# Redesigning a minibinder against a Georgenia acetyltransferase

The target is an acetyltransferase (GNAT) family protein from Georgenia.

Target sequence: MTPAGADVGEGRGTLTGVEHTGDADVEVRDATPGDVPLLERVLPGNHAQQLANAAAGRRTFLVARCGEEPVGTAVVRWTGLPVDGHGAVAEIGSLEVVPARRGEGIGRLLVVAAEQRVRRRGGTAAAIVVAEDNGDARRLYERLGYRETGARRAVAGGAGLLLVRALAGD

Starting binder sequence: MTEEQLERLAKKLKEAGMKNIINLQIFEFPGGYLHVEFDYKHNKTGKWDVKPVDINYEGKTEDEVFEAIKLEIKEAQQ

Predicted starting complex, target first:
């Protein structure tokens, strides 16, 4: 699957005469049952299961929408990764942006929204996995303050690096 | 574990075709531990849940680690 975290567009939608697809039109919120059929048409993932996990409190399942159309997802996993120096850390994952909307800063909006959810639960750090060869995603996460932990996720076709960010108390 | 060992493990687990398991993740941490996490459906109740498991891989072969993970999944499902 194409990593959605590669969305490294430059800030809020560029005002080159038209602001029709930029960050200003995109809202991130918790997924609802109505989102699942729409997501199944445009993005990979186990969307119904993620919604069920969210309803049970095991995850937070976020959807980015442009109007009524979903354009991206993220999932916060609350089980806690044992990141040295940070304790049990929530993982921001399953980060996807529809191909047609990549490069518009939507990945950044999803990460920021996920971080706010971590702060709201009292978390002081968040973790993200990035493929080693995904330079765009790595630059985005580094710009947001994520750093390598030394841990990694096993994936077919290459390892993903586990990154961590200390979240400010505010 | 080496990156190549981790890739083989992930591929073997994906290819094992285990039923009623989704979102399986394996993290390798400094200190010789794997953190394994998966969604599973309990065989008797049909209820979905999530289970994190930490597995010490020091002194174990790749096959032993693979079988340990499969056992944890099996036990979680009942």
């Amino acid at each position: 699957m194409t990593p959605a975290g590669a969305d490294v567009g430059e800030g809020r939608g560029t005002l080159t005469g038209v602001e029709h697809t930029g960050d200003a039109d995109v809202e991130v919120r918790d997924a609802t049952p109505g989102d699942v059929p729409l997501l199944e048409r445009v993005l990979p993932g186990n969307h119904a299961q993620q919604l069920a996990n969210a309803a049970a409190g095991r995850r937070t399942f976020l959807v980015a929408r442009c109007g009524e159309e979903p354009v991206g997802t993220a999932v916060v996993r609350w089980t806690g990764l044992p990141v040295d120096g940070h304790g049990a850390v929530a993982e921001i994952g399953s980060l996807e942006v529809v191909p047609a909307r990549r490069g518009e800063g939507i990945g950044r909006l999803l990460v920021v929204a996920a971080e706010q959810r971590v702060r709201r639960r009292g978390g002081t750090a968040a973790a993200i996995v990035v493929a080693e060869d995904n330079g765009d995603a790595r630059r985005l996460y580094e710009r947001l303050g994520y750093r390598e932990t030394g841990a990694r996720r096993a994936v077919a076709g290459g390892a993903g690096l586990l990154l961590v960010r200390a979240l400010a108390g505010d | 574990m080496t990156e190549e060992q981790l890739e083989r493990l992930a591929k073997k687990l994906k290819e094992a075709g285990m039923k009623n398991i989704i979102n399986l993740q394996i993290f390798e941490f400094p200190g010789g531990y794997l953190h394994v996490e998966f969604d599973y459906k309990h065989n008797k109740t049909g209820k979905w849940d999530v289970k994190p498991v930490d597995i010490n891989y020091e002194g174990k072969t790749e096959d032993e680690v693979f079988e340990a993970i499969k056992l944890e999944i099996k036990e979680a499902q009942q």

Every structure and effect described here is predicted by a computer model rather than measured.

## F27L and E37D

For F27L in the binder's first strand and E37D in its second, the model expects binding to hold. Leucine keeps the phenylalanine's contacts with target L81 and R153 but loses V129 and L162. Aspartate preserves a hydrogen bond to target T79 and adds a salt bridge to R77. Gains may offset losses, and the starting design remains the reference, the best design so far.

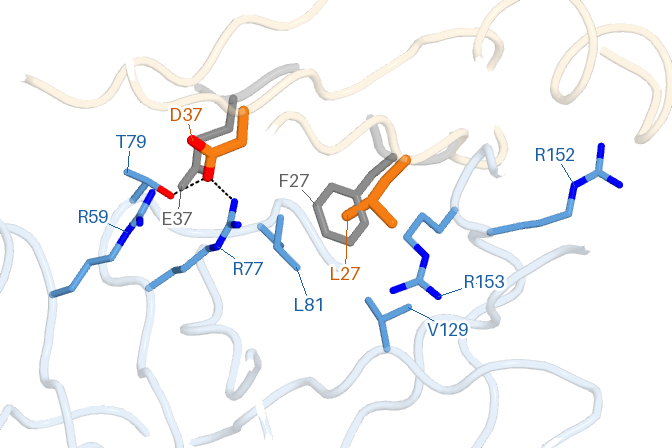
F27L and E37D, with old side chains in gray, new ones in orange, and target residues including R77, T79, L81 and R153 in blue. The close-ups each come from a single predicted structure, whose polar contacts are dashed; the text counts only contacts that most of the models share.

## I26Y and E37N

Together, I26Y and E37N seem to diminish predicted affinity sharply. In the reference, binder I26 lies against target A154 and shares a backbone hydrogen bond with it, while binder E37 bonds to target T79. The model cannot place this variant reliably, so there are no new contacts to explain the loss. Neither replacement is kept.

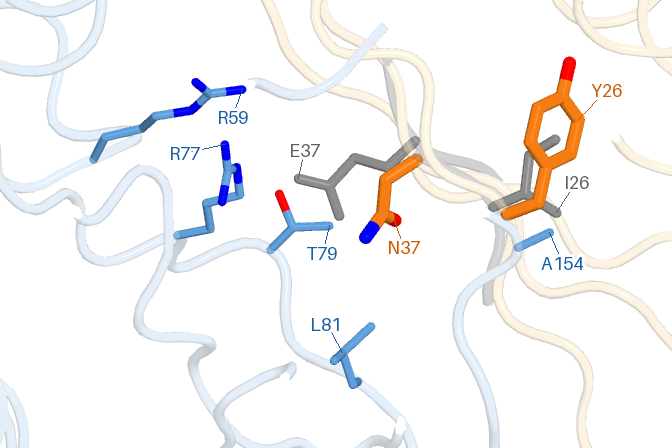
I26Y and E37N with target R77, T79, L81 and A154.

## N23D and Q25R

One would expect the N23D and Q25R variant to bind the target more tightly than the reference does. Binder loop position 23 trades a hydrogen bond with target N46 for salt bridges with R59 and R77, a natural setting for an acid. In the first strand, binder Q25 only grazes the target, whereas R25 rests against target R77 and R153, despite their like charge, and forms a salt bridge with E91. Either replacement could drive the gain, and both enter the reference.

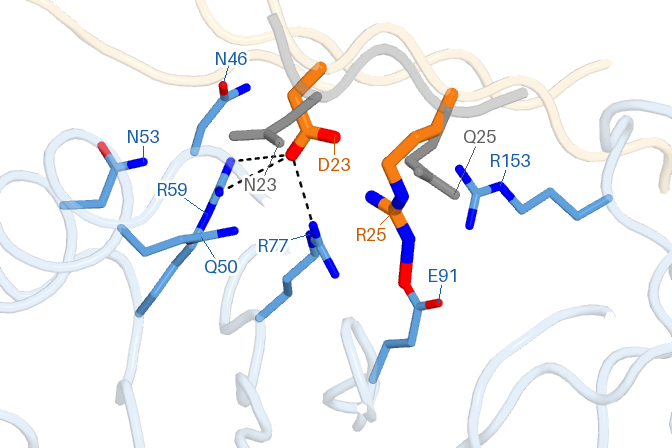
N23D and Q25R with target N46, R59, R77, E91 and R153.

## R25Q and F27Y

Given R25Q and F27Y, predicted binding stays level. Glutamine gives up the salt bridge to target E91, but removes the close positive charge and hydrogen bonds to target R153. Tyrosine keeps the ring's contacts with target L81 and R153 and adds a hydrogen bond to E91. One link to that glutamate may substitute for another. The reference is unchanged.

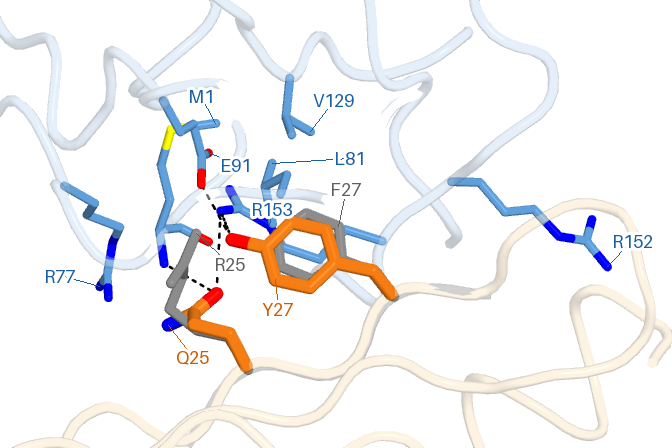
R25Q and F27Y with target R77, L81, E91 and R153.

## L6N and I26V

After L6N in the first helix and I26V in the first strand, the modelled interface is plausibly less stable. Asparagine still touches target A154, but valine loses the backbone hydrogen bond to it, and binder M1 and E28 lose their bonds to target R152. A polar residue and a smaller one may give less support to the strand that pairs with the target. Both are dropped.

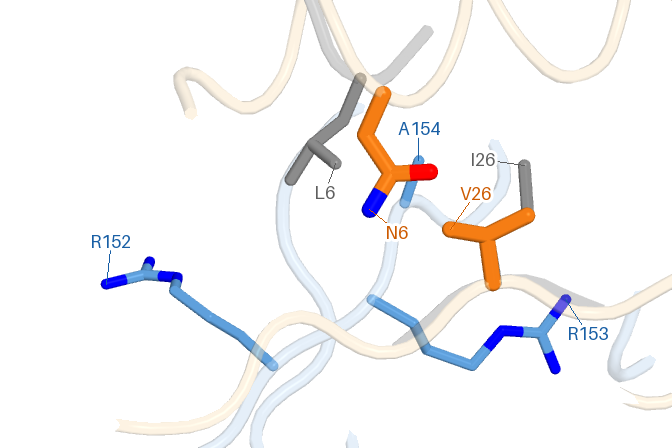
L6N and I26V with target R152, R153 and A154.

## D49W and V50Q

The affinity prediction for D49W and V50Q, both in the third strand, is a decline from the reference. Aspartate only brushes target R58, and tryptophan finds no lasting partner. Glutamine lies against R58 just as valine does. Elsewhere, binder Y33 loses touch with target P82 and binder D39 loses its hydrogen bond to target N53, so the cost may be indirect. The reference stands.

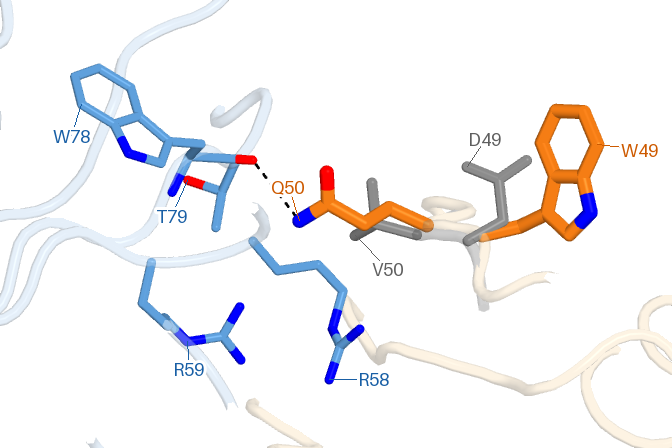
D49W and V50Q with target R58, R59, W78 and T79, the old binder overlaid on the new pose.

## R25I and Y33F

For R25I and the second-strand replacement Y33F, the model expects binding to hold. Isoleucine still leans on target R77 and R153, with neither the charge repulsion nor the salt bridge to E91. Phenylalanine meets target P82 as tyrosine does. This suggests that neither the arginine's charge nor the tyrosine's hydroxyl is essential, but the variant is not adopted.

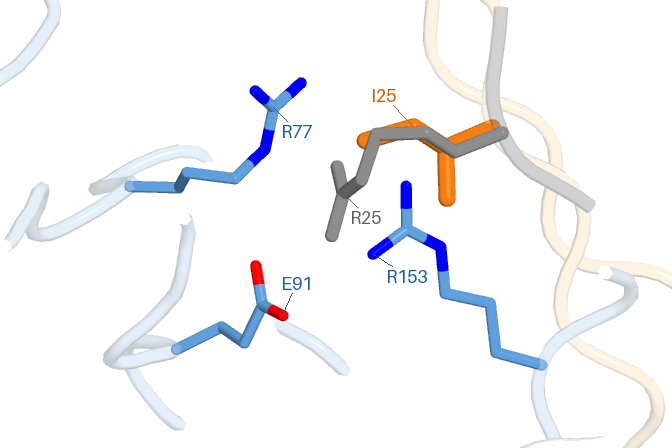
R25I with target R77, E91 and R153.

## L6F and F27Y

L6F and F27Y seem to enhance predicted affinity. Where leucine reaches only target A154, the broader phenylalanine covers R152, R153 and A154. Tyrosine again hydrogen bonds to target E91, while binder R25 loses its salt bridge there. F27Y brings no net gain alongside R25Q, which hints that F6 matters, though no variant isolates it. Both replacements join the reference.

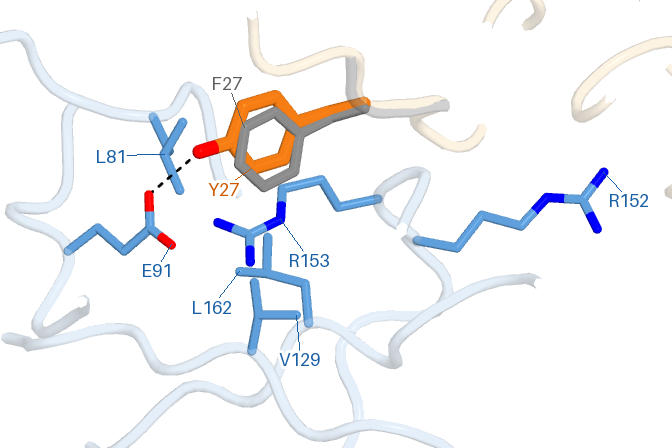
F27Y with target L81, E91, R153 and L162.

## M18L and E28M

One would expect the M18L and E28M variant to bind just as tightly as the reference. Binder loop position 18 makes no lasting target contact in either form. In the first strand, methionine gives up the glutamate's salt bridge to target R152 but keeps the backbone hydrogen bond. Binder E3 picks up a salt bridge to that arginine, perhaps compensating. The reference stays as it is.

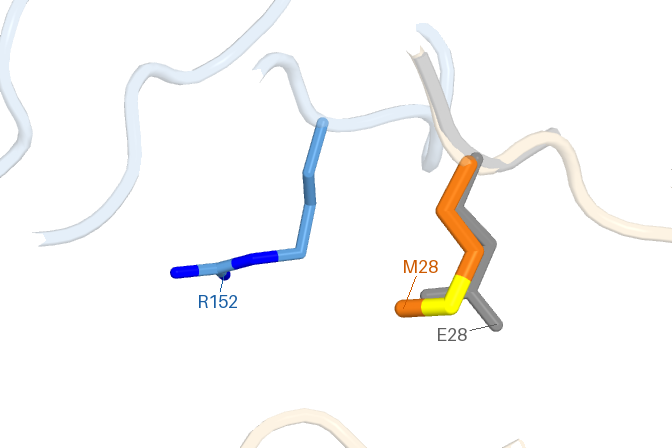
E28M with target R152.

## D23L and R25K

With D23L and R25K, predicted binding drops. Leucine cannot make the aspartate's salt bridges to target R59 and R77, and hardly reaches the target at all. Lysine, like arginine, holds a positive charge against R77. Since binder position 25 accepts quite different residues in other variants, the missing acid is the likelier cause. Neither replacement is carried forward.

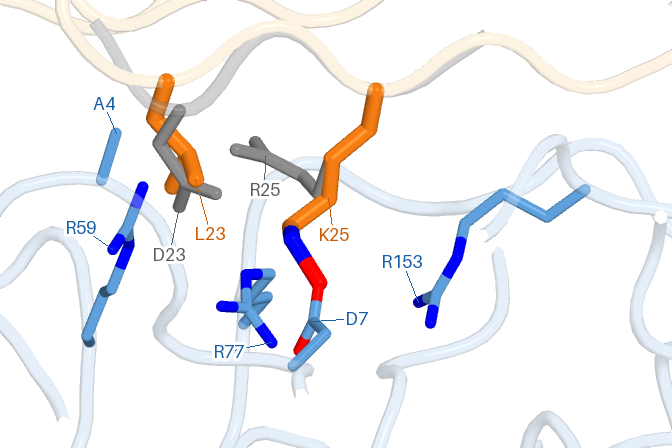
D23L and R25K with target R59, R77 and R153.

## Y27Q and F29V

After Y27Q and F29V, the predicted interface is plausibly far less stable. In the reference, binder Y27 contacts target L81, E91 and R153, and binder F29 sits against target P82, A151 and L162. The variant yields no trustworthy bound structure. Removing both rings from the first strand probably strips away central packing, though their shares cannot be separated. The reference keeps both rings.

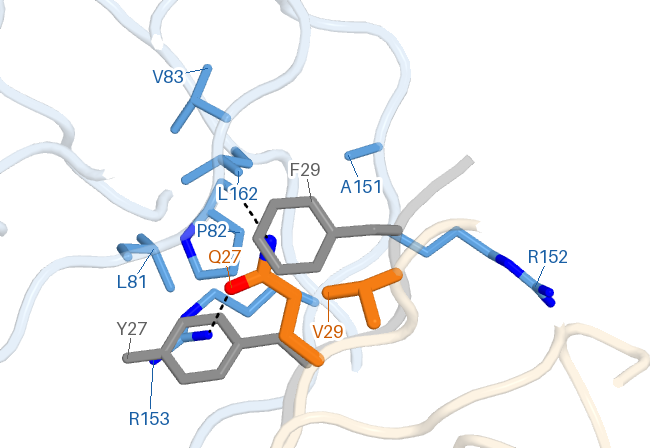
Y27Q and F29V with target L81, P82, A151, R153 and L162.

## T2G and Y27W

The affinity prediction for T2G and Y27W is a steep decline from the reference. Binder position 2, in the opening loop, only skims target R152 either way. Tryptophan touches target L81, R153 and L162 but loses the hydrogen bond to E91. That hardly explains so large a fall, since phenylalanine and leucine manage without it. The bigger ring may fit poorly, or glycine may loosen the start of the helix. Both are discarded.

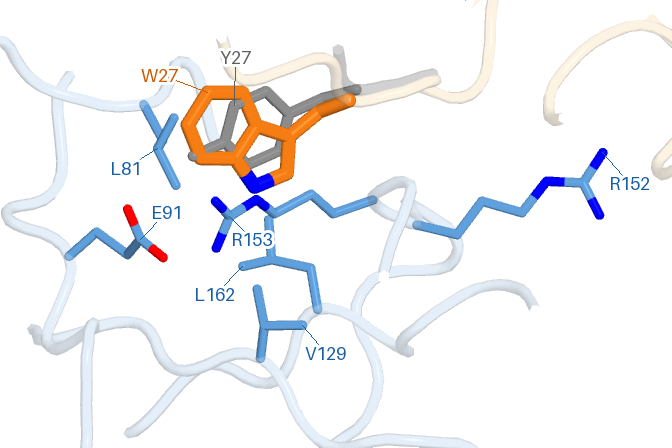
Y27W with target L81, E91, R153 and L162.

## E28R and V50Y

For E28R and V50Y, the model expects binding to fall. Arginine keeps the backbone hydrogen bond to target R152 but turns a salt bridge into a meeting of like charges, and binder M1 and F6 lose their contacts with that residue. Tyrosine retains target R58 and adds a hydrogen bond to T79. Repulsion is a plausible cause, even though binder E3 again pairs with target R152. The reference is retained.

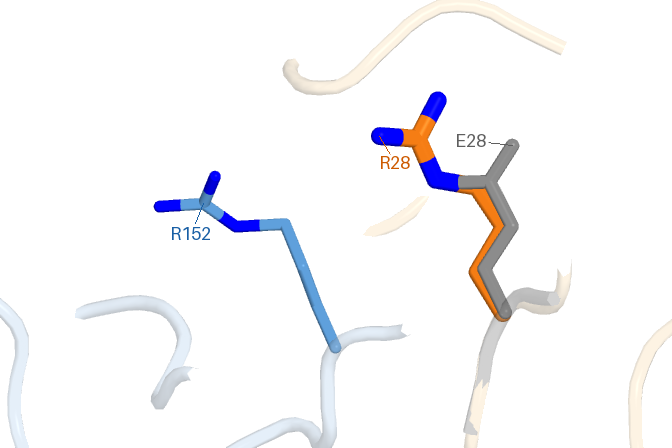
E28R with target R152.

## A10D and Y33M

A10D and Y33M seem to leave predicted affinity intact. In the first helix, aspartate makes fuller contact with target A154 than alanine does. Methionine takes over the tyrosine's contact with target P82, suggesting that this spot does not require a ring. With no clear gain, neither is kept.

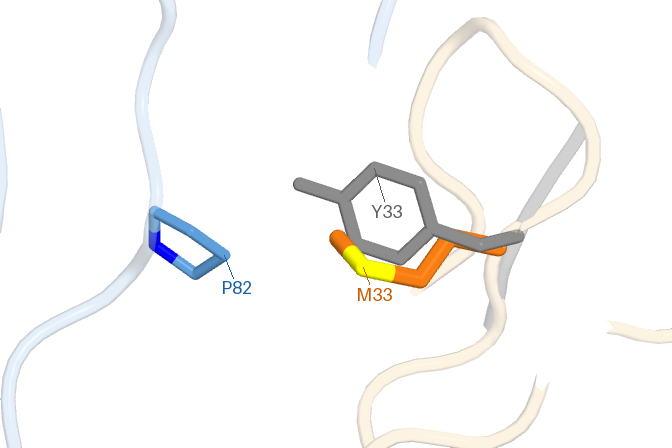
Y33M with target P82.

## E7Q and F29R

One would expect the E7Q and F29R variant to bind far more weakly than the reference. Binder position 7, in the first helix, leaves target G158 and only grazes A159. Arginine keeps none of the phenylalanine's contacts with target P82, A151 and L162. The binder shifts, and its P30 comes away from target G150 and A151. A charged side chain probably suits this nonpolar patch poorly, and the variant is set aside.

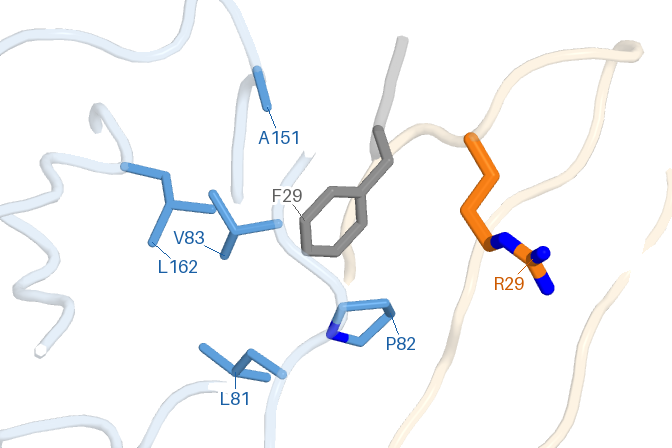
F29R with target P82, V83, A151 and L162.

## What the target wants from a binder

The best design carries L6F, N23D, Q25R and F27Y. It is predicted to bind far better than the starting design, with a confidently modelled interface.

Final binder sequence: MTEEQFERLAKKLKEAGMKNIIDLRIYEFPGGYLHVEFDYKHNKTGKWDVKPVDINYEGKTEDEVFEAIKLEIKEAQQ

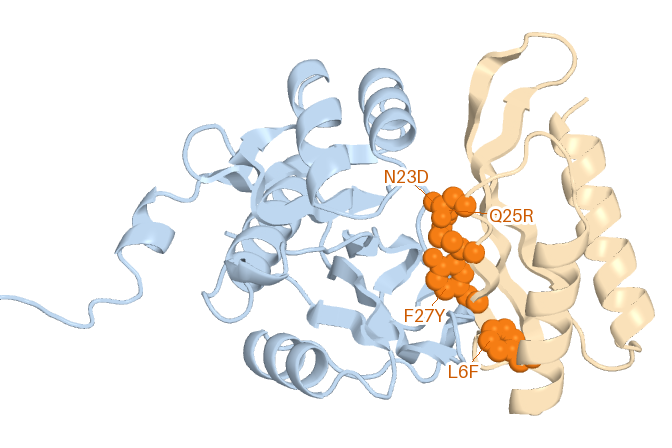
The final complex, with the target in pale blue, the binder in pale orange and side chains that differ from the start as orange spheres.

The predictions favor a binder whose first strand pairs with target A154 and R152 through the backbones of positions 26 and 28. Because replacements come in pairs, preferences at single positions are inferences. The favored binder has isoleucine at 26, a large hydrophobic residue at 6, and phenylalanine at 29 against target P82, A151 and L162. Tyrosine at binder position 27 combines packing with a hydrogen bond to target E91.

The target's arginines favor acidic partners, most clearly at binder position 23, which faces target R59 and R77. Binder position 28 accepts glutamate or neutral methionine, and positions 25 and 33 appear more forgiving.

The predictions argue against arginine at binder positions 28 or 29, losing the acid at 23, and removing both rings at 27 and 29. Tryptophan at 27, tyrosine or valine at 26, asparagine at 6, and glutamine or tyrosine at 50 also call for caution, since each appears only in a variant predicted to bind more weakly.